The target is a DUF1795 domain-containing protein from Cyanobacteriota. Its binding site consists of an exposed β-strand edge, the loop that follows it and a neighbouring helix, and the binder is an 89-residue miniprotein. All structures and effects on binding described here come from computation, and none has been measured.

Target sequence: MISVSACAANPPLNNWKIYQNPRYGFTFPYPDQWQAQPPPENQDGQIFSHPDRPEIQIQGFAQSQVELNGLHDGSNFITNQGIKGLLTPTLETTTSRLTLRIYSNQVYYVWEGRSPSSEFAQYYPLFEQIAREYTIP

Starting binder sequence: NVEFIAKDKDGEEIEIDEEEFEYLLEFFEKGEEDYELAKESAKEVIKRAGGDKEKLRKLIEVIRDFAEASPKANGAVVEALLELMAANQ

In silico complex, binder last:
Amino acid sequence: MISVSACAANPPLNNWKIYQNPRYGFTFPYPDQWQAQPPPENQDGQIFSHPDRPEIQIQGFAQSQVELNGLHDGSNFITNQGIKGLLTPTLETTTSRLTLRIYSNQVYYVWEGRSPSSEFAQYYPLFEQIAREYTIP
Amino acid sequence: NVEFIAKDKDGEEIEIDEEEFEYLLEFFEKGEEDYELAKESAKEVIKRAGGDKEKLRKLIEVIRDFAEASPKANGAVVEALLELMAANQ
């Protein structure tokens, strides 16, 4: 009998809000209680933090006019919108992250979820769920 | 196709396969809760990489760095990993 504690587990989908970036138009859902950090002046993206654990974050940023010669080839992931991207978990000593990279029409989109490495197994399903719902215009 | 990455504290990246990722992820999770399972997960990563000396060295550094950086990591885990490394010399 293996029971995984649901402490800080995925919130129900009906408790989500949708962020839409005003400059680049990309969107992703975030848990409705997570708090937006002040956005940058250039409006390239947004960070949302867990209300009690500010080191647990999701964020999305984009930049235009990116020349992608030398990007990692291929894609390993298709969003629910049908957009191909590269989804890569990176395990690090203190903070681990799941990063979605999408290139489309000379805009490079990067979304990322991060958490303490010891809790990354618990947050990975949430991060993957959000990445699956990521959209671009 | 590079799908999984591990990094040590100095930022050195290593490409890992899905099974190495799963064992490392279990090690990172269990290091706070279950010393014996964490130790066995670390051993499985090391065993899987054992035919590639450079990959093995890097993965051992990731394991050691995590154990040192985790405030909840048991000092016995660090010592067990060091003993495992020494036994392989």

In the starting model, binder Ile5 and Lys7 pair with the target's strand through backbone hydrogen bonds to Pro89 and Leu91, and Lys7 forms a salt bridge with target Glu92. From the binder's first helix, Phe21, Leu24 and Phe28 surround target Leu91, while Leu25 rests against target Phe120 and Ala121. Each design is compared with the baseline, the best binder so far.

The first design combines F4V and L25I, and its predicted affinity is far lower. In the baseline, binder Phe4 covers target Pro89, and Leu25 meets the target's helix. Valine has less reach and isoleucine branches closer to the backbone, so either could loosen the packing, but the variant cannot be placed reliably on the target.

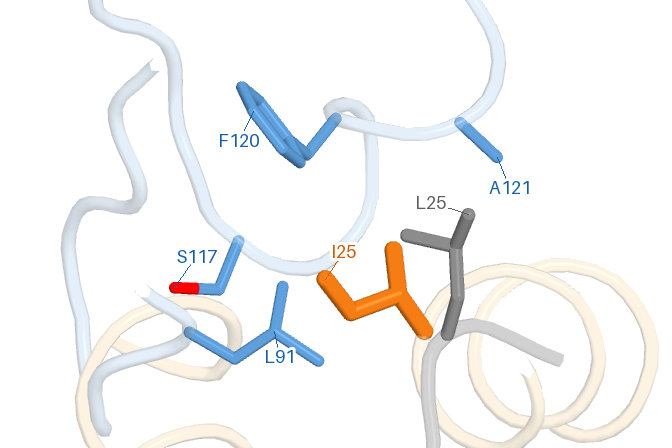
L25I overlaid on the baseline pose, with the old side chain in gray, the new one in orange and target Leu91, Ser117, Phe120 and Ala121 in blue. Each close-up shows one of several predicted models, with close polar atoms joined by dashes; the description keeps to bonds found in a majority of the models.

With E3K and A6V, predicted affinity is lower. Before and after, binder position 3 only grazes the target around Asn76 and Thr88, as position 6 does at Leu91. Binder Phe28 loses its packing against target Leu91, so the cost may be indirect.

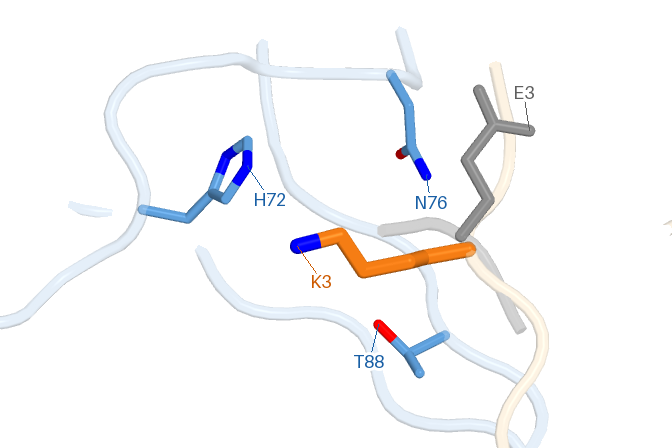
E3K beside target His72, Asn76 and Thr88.

L24W together with F28Y gives a much lower predicted affinity. Both original binder residues lie against target Leu91, and both replacements are larger and add a polar group. Crowding is plausible, although there is no dependable model of the complex to confirm it.

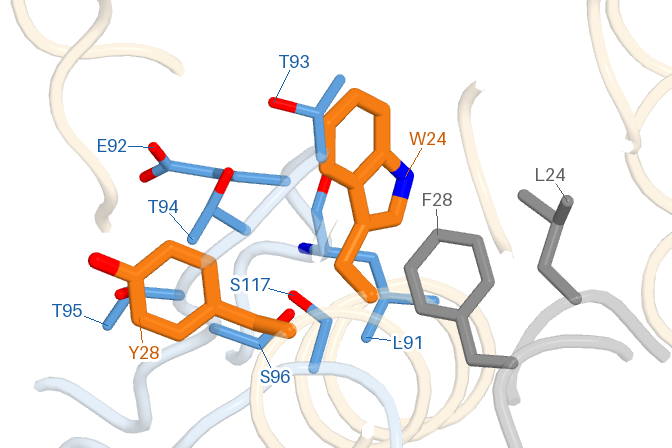
F28Y and L24W overlaid on the baseline pose, near target Leu91, Glu92, Thr93 and Ser117.

The next design carries K9H and D65N, and predicted affinity falls. Binder His9 packs against target Thr93, which lysine only brushed, and Asn65 keeps aspartate's contact with that threonine. Binder Glu22 also gains contact with target Met1. These additions do not explain the loss, a reminder that more contact need not help.

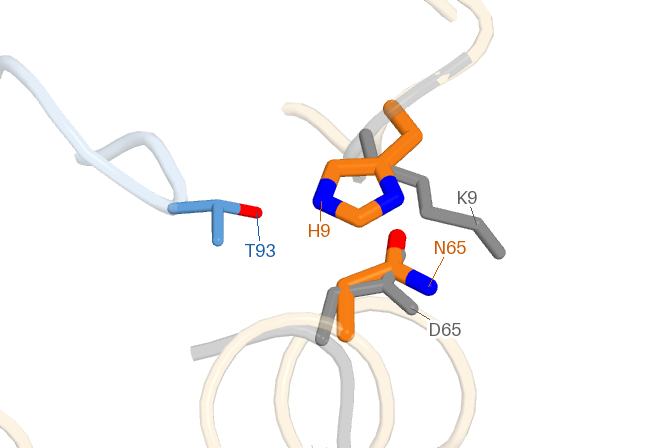
D65N and K9H around target Thr93.

For K7I with F28R, predicted affinity is far lower, and no trustworthy pose emerges. Isoleucine cannot reproduce the salt bridge from binder Lys7 to target Glu92, and arginine puts a charge where binder Phe28 covered the nonpolar target Leu91. Either could be responsible.

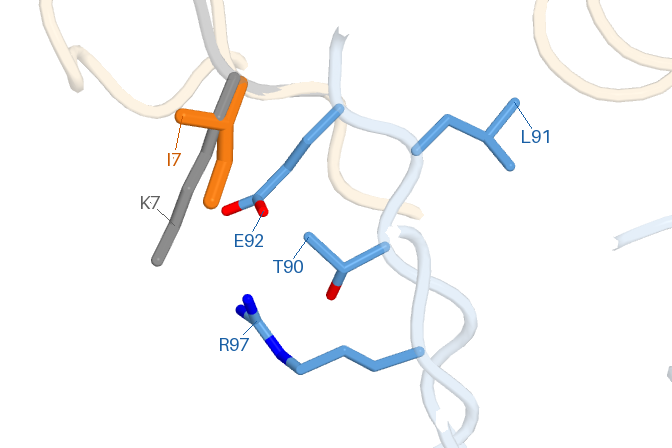
K7I with target Thr90, Leu91, Glu92 and Arg97.

Combining V2L and E29Y lowers predicted affinity sharply. In the baseline, binder Val2 just reaches target Leu86, and binder Glu29 skims target Ser118 and Ala121. The variant's placement is uncertain, and such light contacts leave the large effect unexplained.

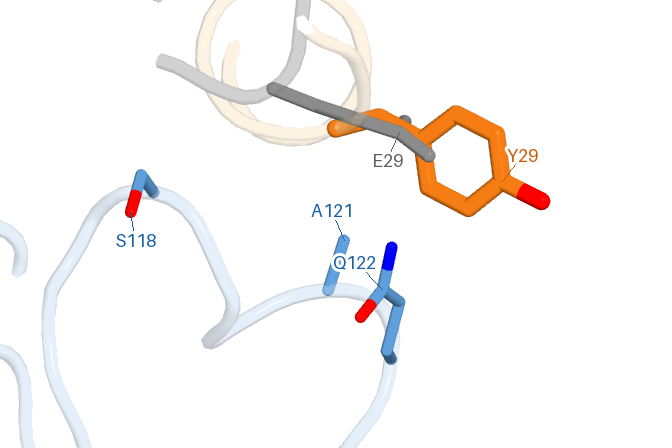
E29Y near target Ser118, Ala121 and Gln122.

A design with E3T and F66D has far lower predicted affinity. Binder Glu3 is peripheral, whereas Phe66, on the binder's third helix, lies against target Ser117. Trading that ring for a short, charged side chain could disturb the interface or the binder's fold, but without a reliable pose this remains conjecture.

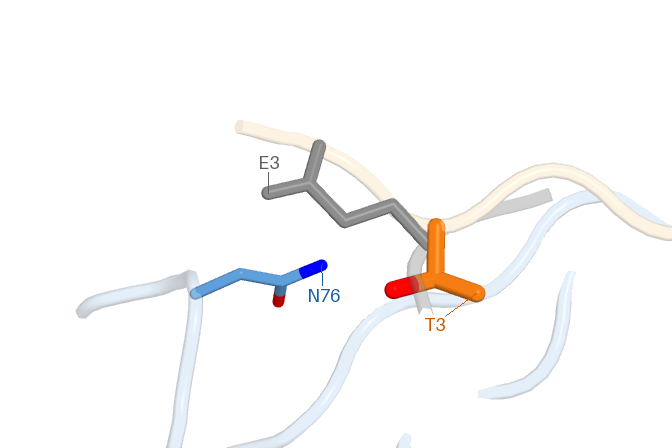
E3T next to target Asn76.

I5K and E13V leave predicted affinity about the same, so the baseline stands. Like isoleucine, binder Lys5 lies across target Thr88 and Thr90 and keeps the backbone hydrogen bonds. Strand pairing uses main-chain atoms, and lysine's hydrocarbon stem probably supplies enough packing. Binder position 13 has no lasting target contact in either form.

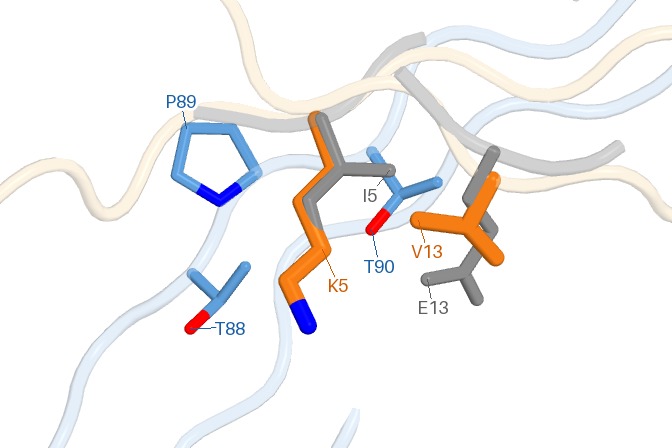
I5K and E13V, with target Thr88, Pro89 and Thr90.

Predicted affinity is lower with E3I and E32D. Binder Ile3 adds a glancing touch on target Leu86 but stays peripheral, and the shorter Asp32 loses glutamate's faint contact with target Ser118. A hydrophobic side chain may gain little where it is not buried, though these small shifts establish no cause.

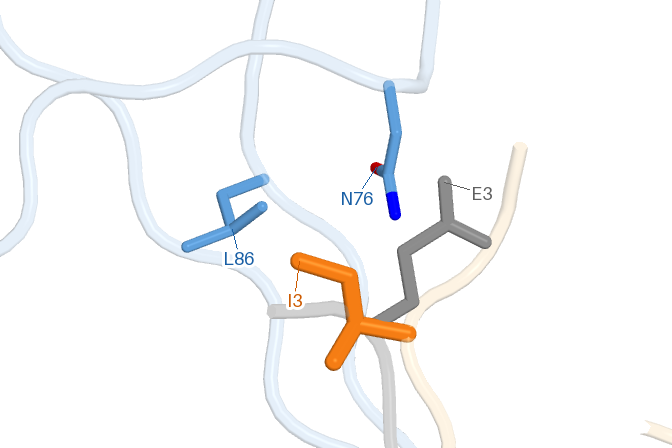
E3I beside target Asn76 and Leu86.

When K9Y accompanies D65M, predicted affinity is much lower. Baseline Lys9 and Asp65 both sit by target Thr93, and the variant has no convincing bound arrangement. Bulky, less polar side chains may suit this polar loop poorly, although the milder histidine and asparagine pair also lost ground.

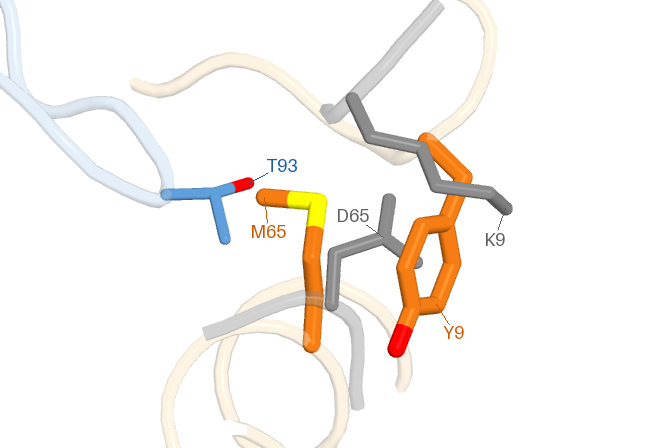
D65M and K9Y around target Thr93.

The design with V2I and F28L has higher predicted affinity and becomes the baseline. Binder Ile2 packs against target Pro89, whereas valine only grazed target Leu86. Binder Leu28 keeps target Leu91 and Ser117 but gives up Glu92, and binder Phe66 now reaches both Leu91 and Glu92. Meanwhile, binder Leu24 and Asp65 lose their packing on target Leu91 and Thr93, respectively.

A smaller nonpolar residue at position 28 may make room for Phe66, which would fit the losses seen with tyrosine and arginine there. Because the substitutions arrive together, neither can take sole credit.

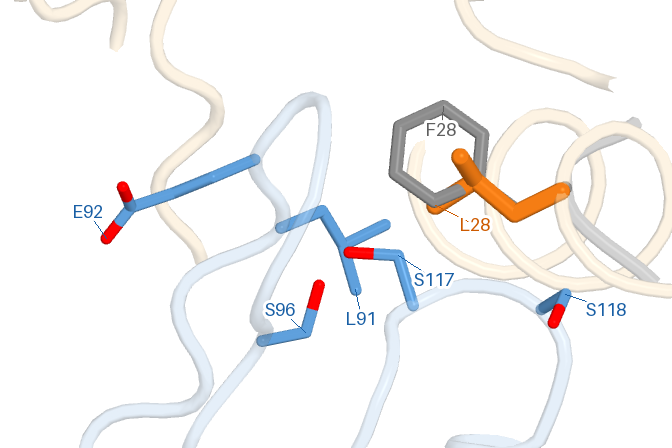
F28L among target Leu91, Glu92, Ser96, Ser117 and Ser118.

Adding D10S and G31L raises predicted affinity, and both are carried forward with V2I and F28L. Neither binder position holds a steady target contact before or after, so the interface offers no explanation. Leucine generally favors a helix more than glycine does and might steady the binder's first helix, but the loop serine could matter too.

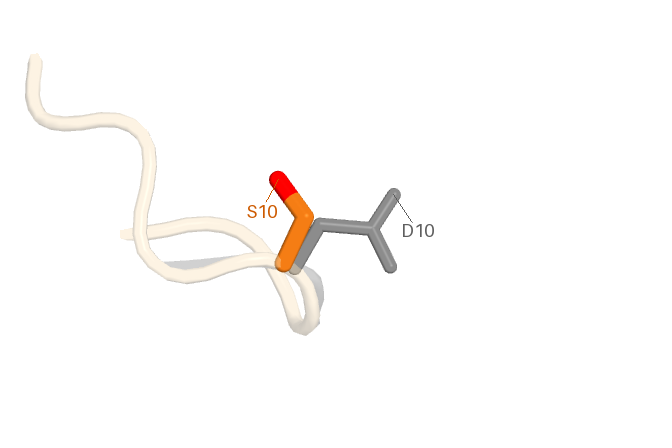
D10S, with no target residue close enough to be drawn.

On this baseline, E3K with I14V leaves predicted affinity essentially unchanged, and neither is kept. Binder Lys3 still only skims the target's strands, and position 14 stays out of steady contact. This hints that A6V caused the earlier loss alongside E3K, although the backgrounds differ.

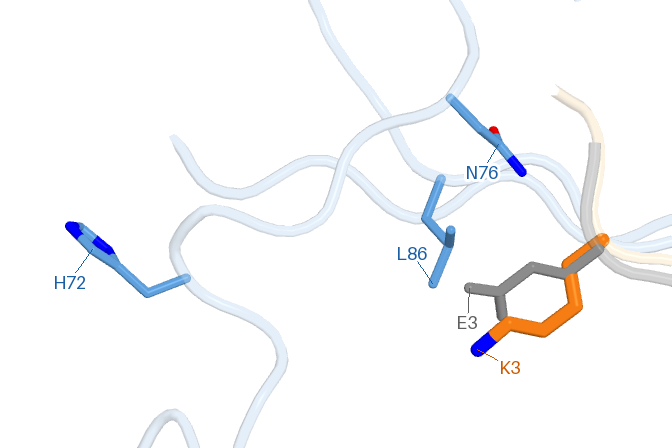
E3K near target His72, Asn76 and Leu86.

I5H paired with A6V yields lower predicted affinity. Binder His5 preserves the strand pairing and the packing on target Thr88 and Thr90, while Val6 presses against target Leu91, which alanine hardly reached. Both designs containing A6V fare worse, suggesting that bulk is unwelcome here, but histidine may contribute.

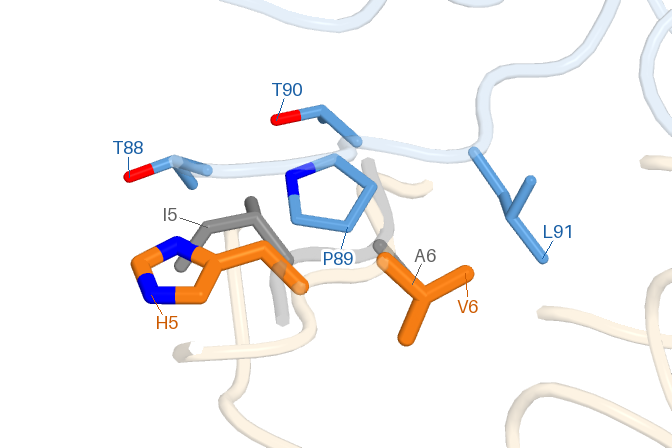
I5H and A6V along target Thr88, Pro89, Thr90 and Leu91.

With L25I and A69H, predicted affinity drops. In the current baseline, binder Leu25 bridges target Leu91, Phe120 and Ala121. Isoleucine loses Leu91, although binder Leu24 regains it. Binder His69 only brushes target Thr93, against which alanine packed. A poorer fit of shape at either position could explain the result.

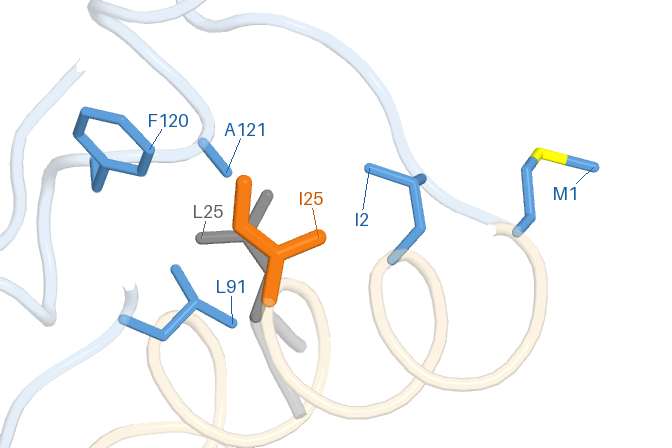
L25I with target Met1, Ile2, Leu91, Phe120 and Ala121.

L25E and E26Y together make predicted affinity lower. Binder Glu25 keeps target Leu91 and Ala121 and hydrogen bonds to the Ala121 backbone, but loses target Phe120, which binder Phe21 picks up. Binder position 26 makes no stable contact either way. The new bond probably fails to repay the cost of placing a carboxylate in a nonpolar patch.

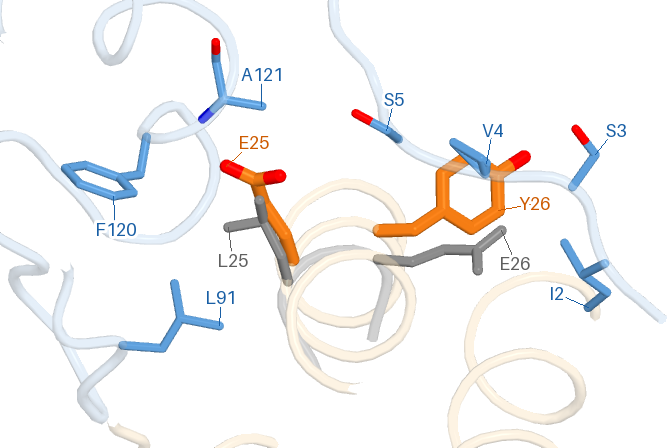
L25E and E26Y near target Leu91, Phe120, Ala121 and the target's Ile2 to Ser5 segment.

The best design overall carries V2I, D10S, F28L and G31L. Its predicted affinity is far higher than that of the starting binder, and its interface is modelled with confidence.

Final binder sequence: NIEFIAKDKSGEEIEIDEEEFEYLLEFLEKLEEDYELAKESAKEVIKRAGGDKEKLRKLIEVIRDFAEASPKANGAVVEALLELMAANQ

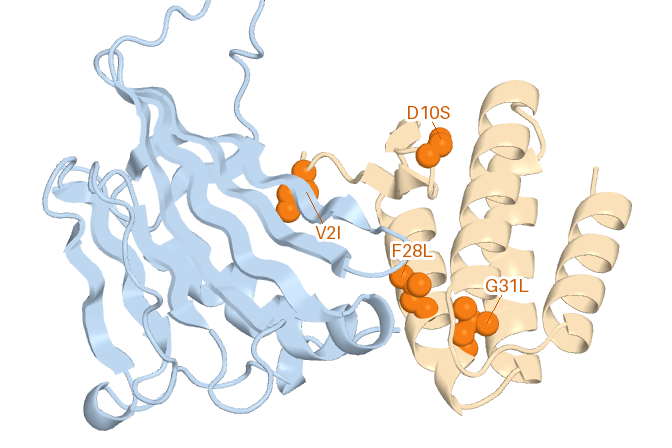
The whole final complex, with the target in pale blue, the binder in pale orange and the side chains changed by V2I, D10S, F28L and G31L as orange spheres.

Against this target, the predictions favor a binder that pairs with the exposed strand and covers the adjoining surface with nonpolar side chains. Binder positions 5 and 7 supply the backbone hydrogen bonds. Isoleucine or lysine appears acceptable at 5, and Lys7 packs against target Thr90 and Glu92, although its salt bridge is absent from the final model.

Binder Ile2, Phe4 and Phe21 cover target Pro89, with Phe21 also reaching target Tyr124. Target Leu91 is enclosed by aromatic rings at binder positions 21 and 66 and leucines at 25 and 28, and those leucines extend onto the target's helix. Small alanines seem to suit binder positions 6 and 69, and the Ser10 and Leu31 pair is favored despite making no steady target contact.

The predictions argue against charges at binder positions 25, 28 and 66, larger rings at 24 and 28, β-branching at 6 and 25, and new bulk beside target Thr93. Each of these cautions rests on paired substitutions, so the share of any single residue remains an inference.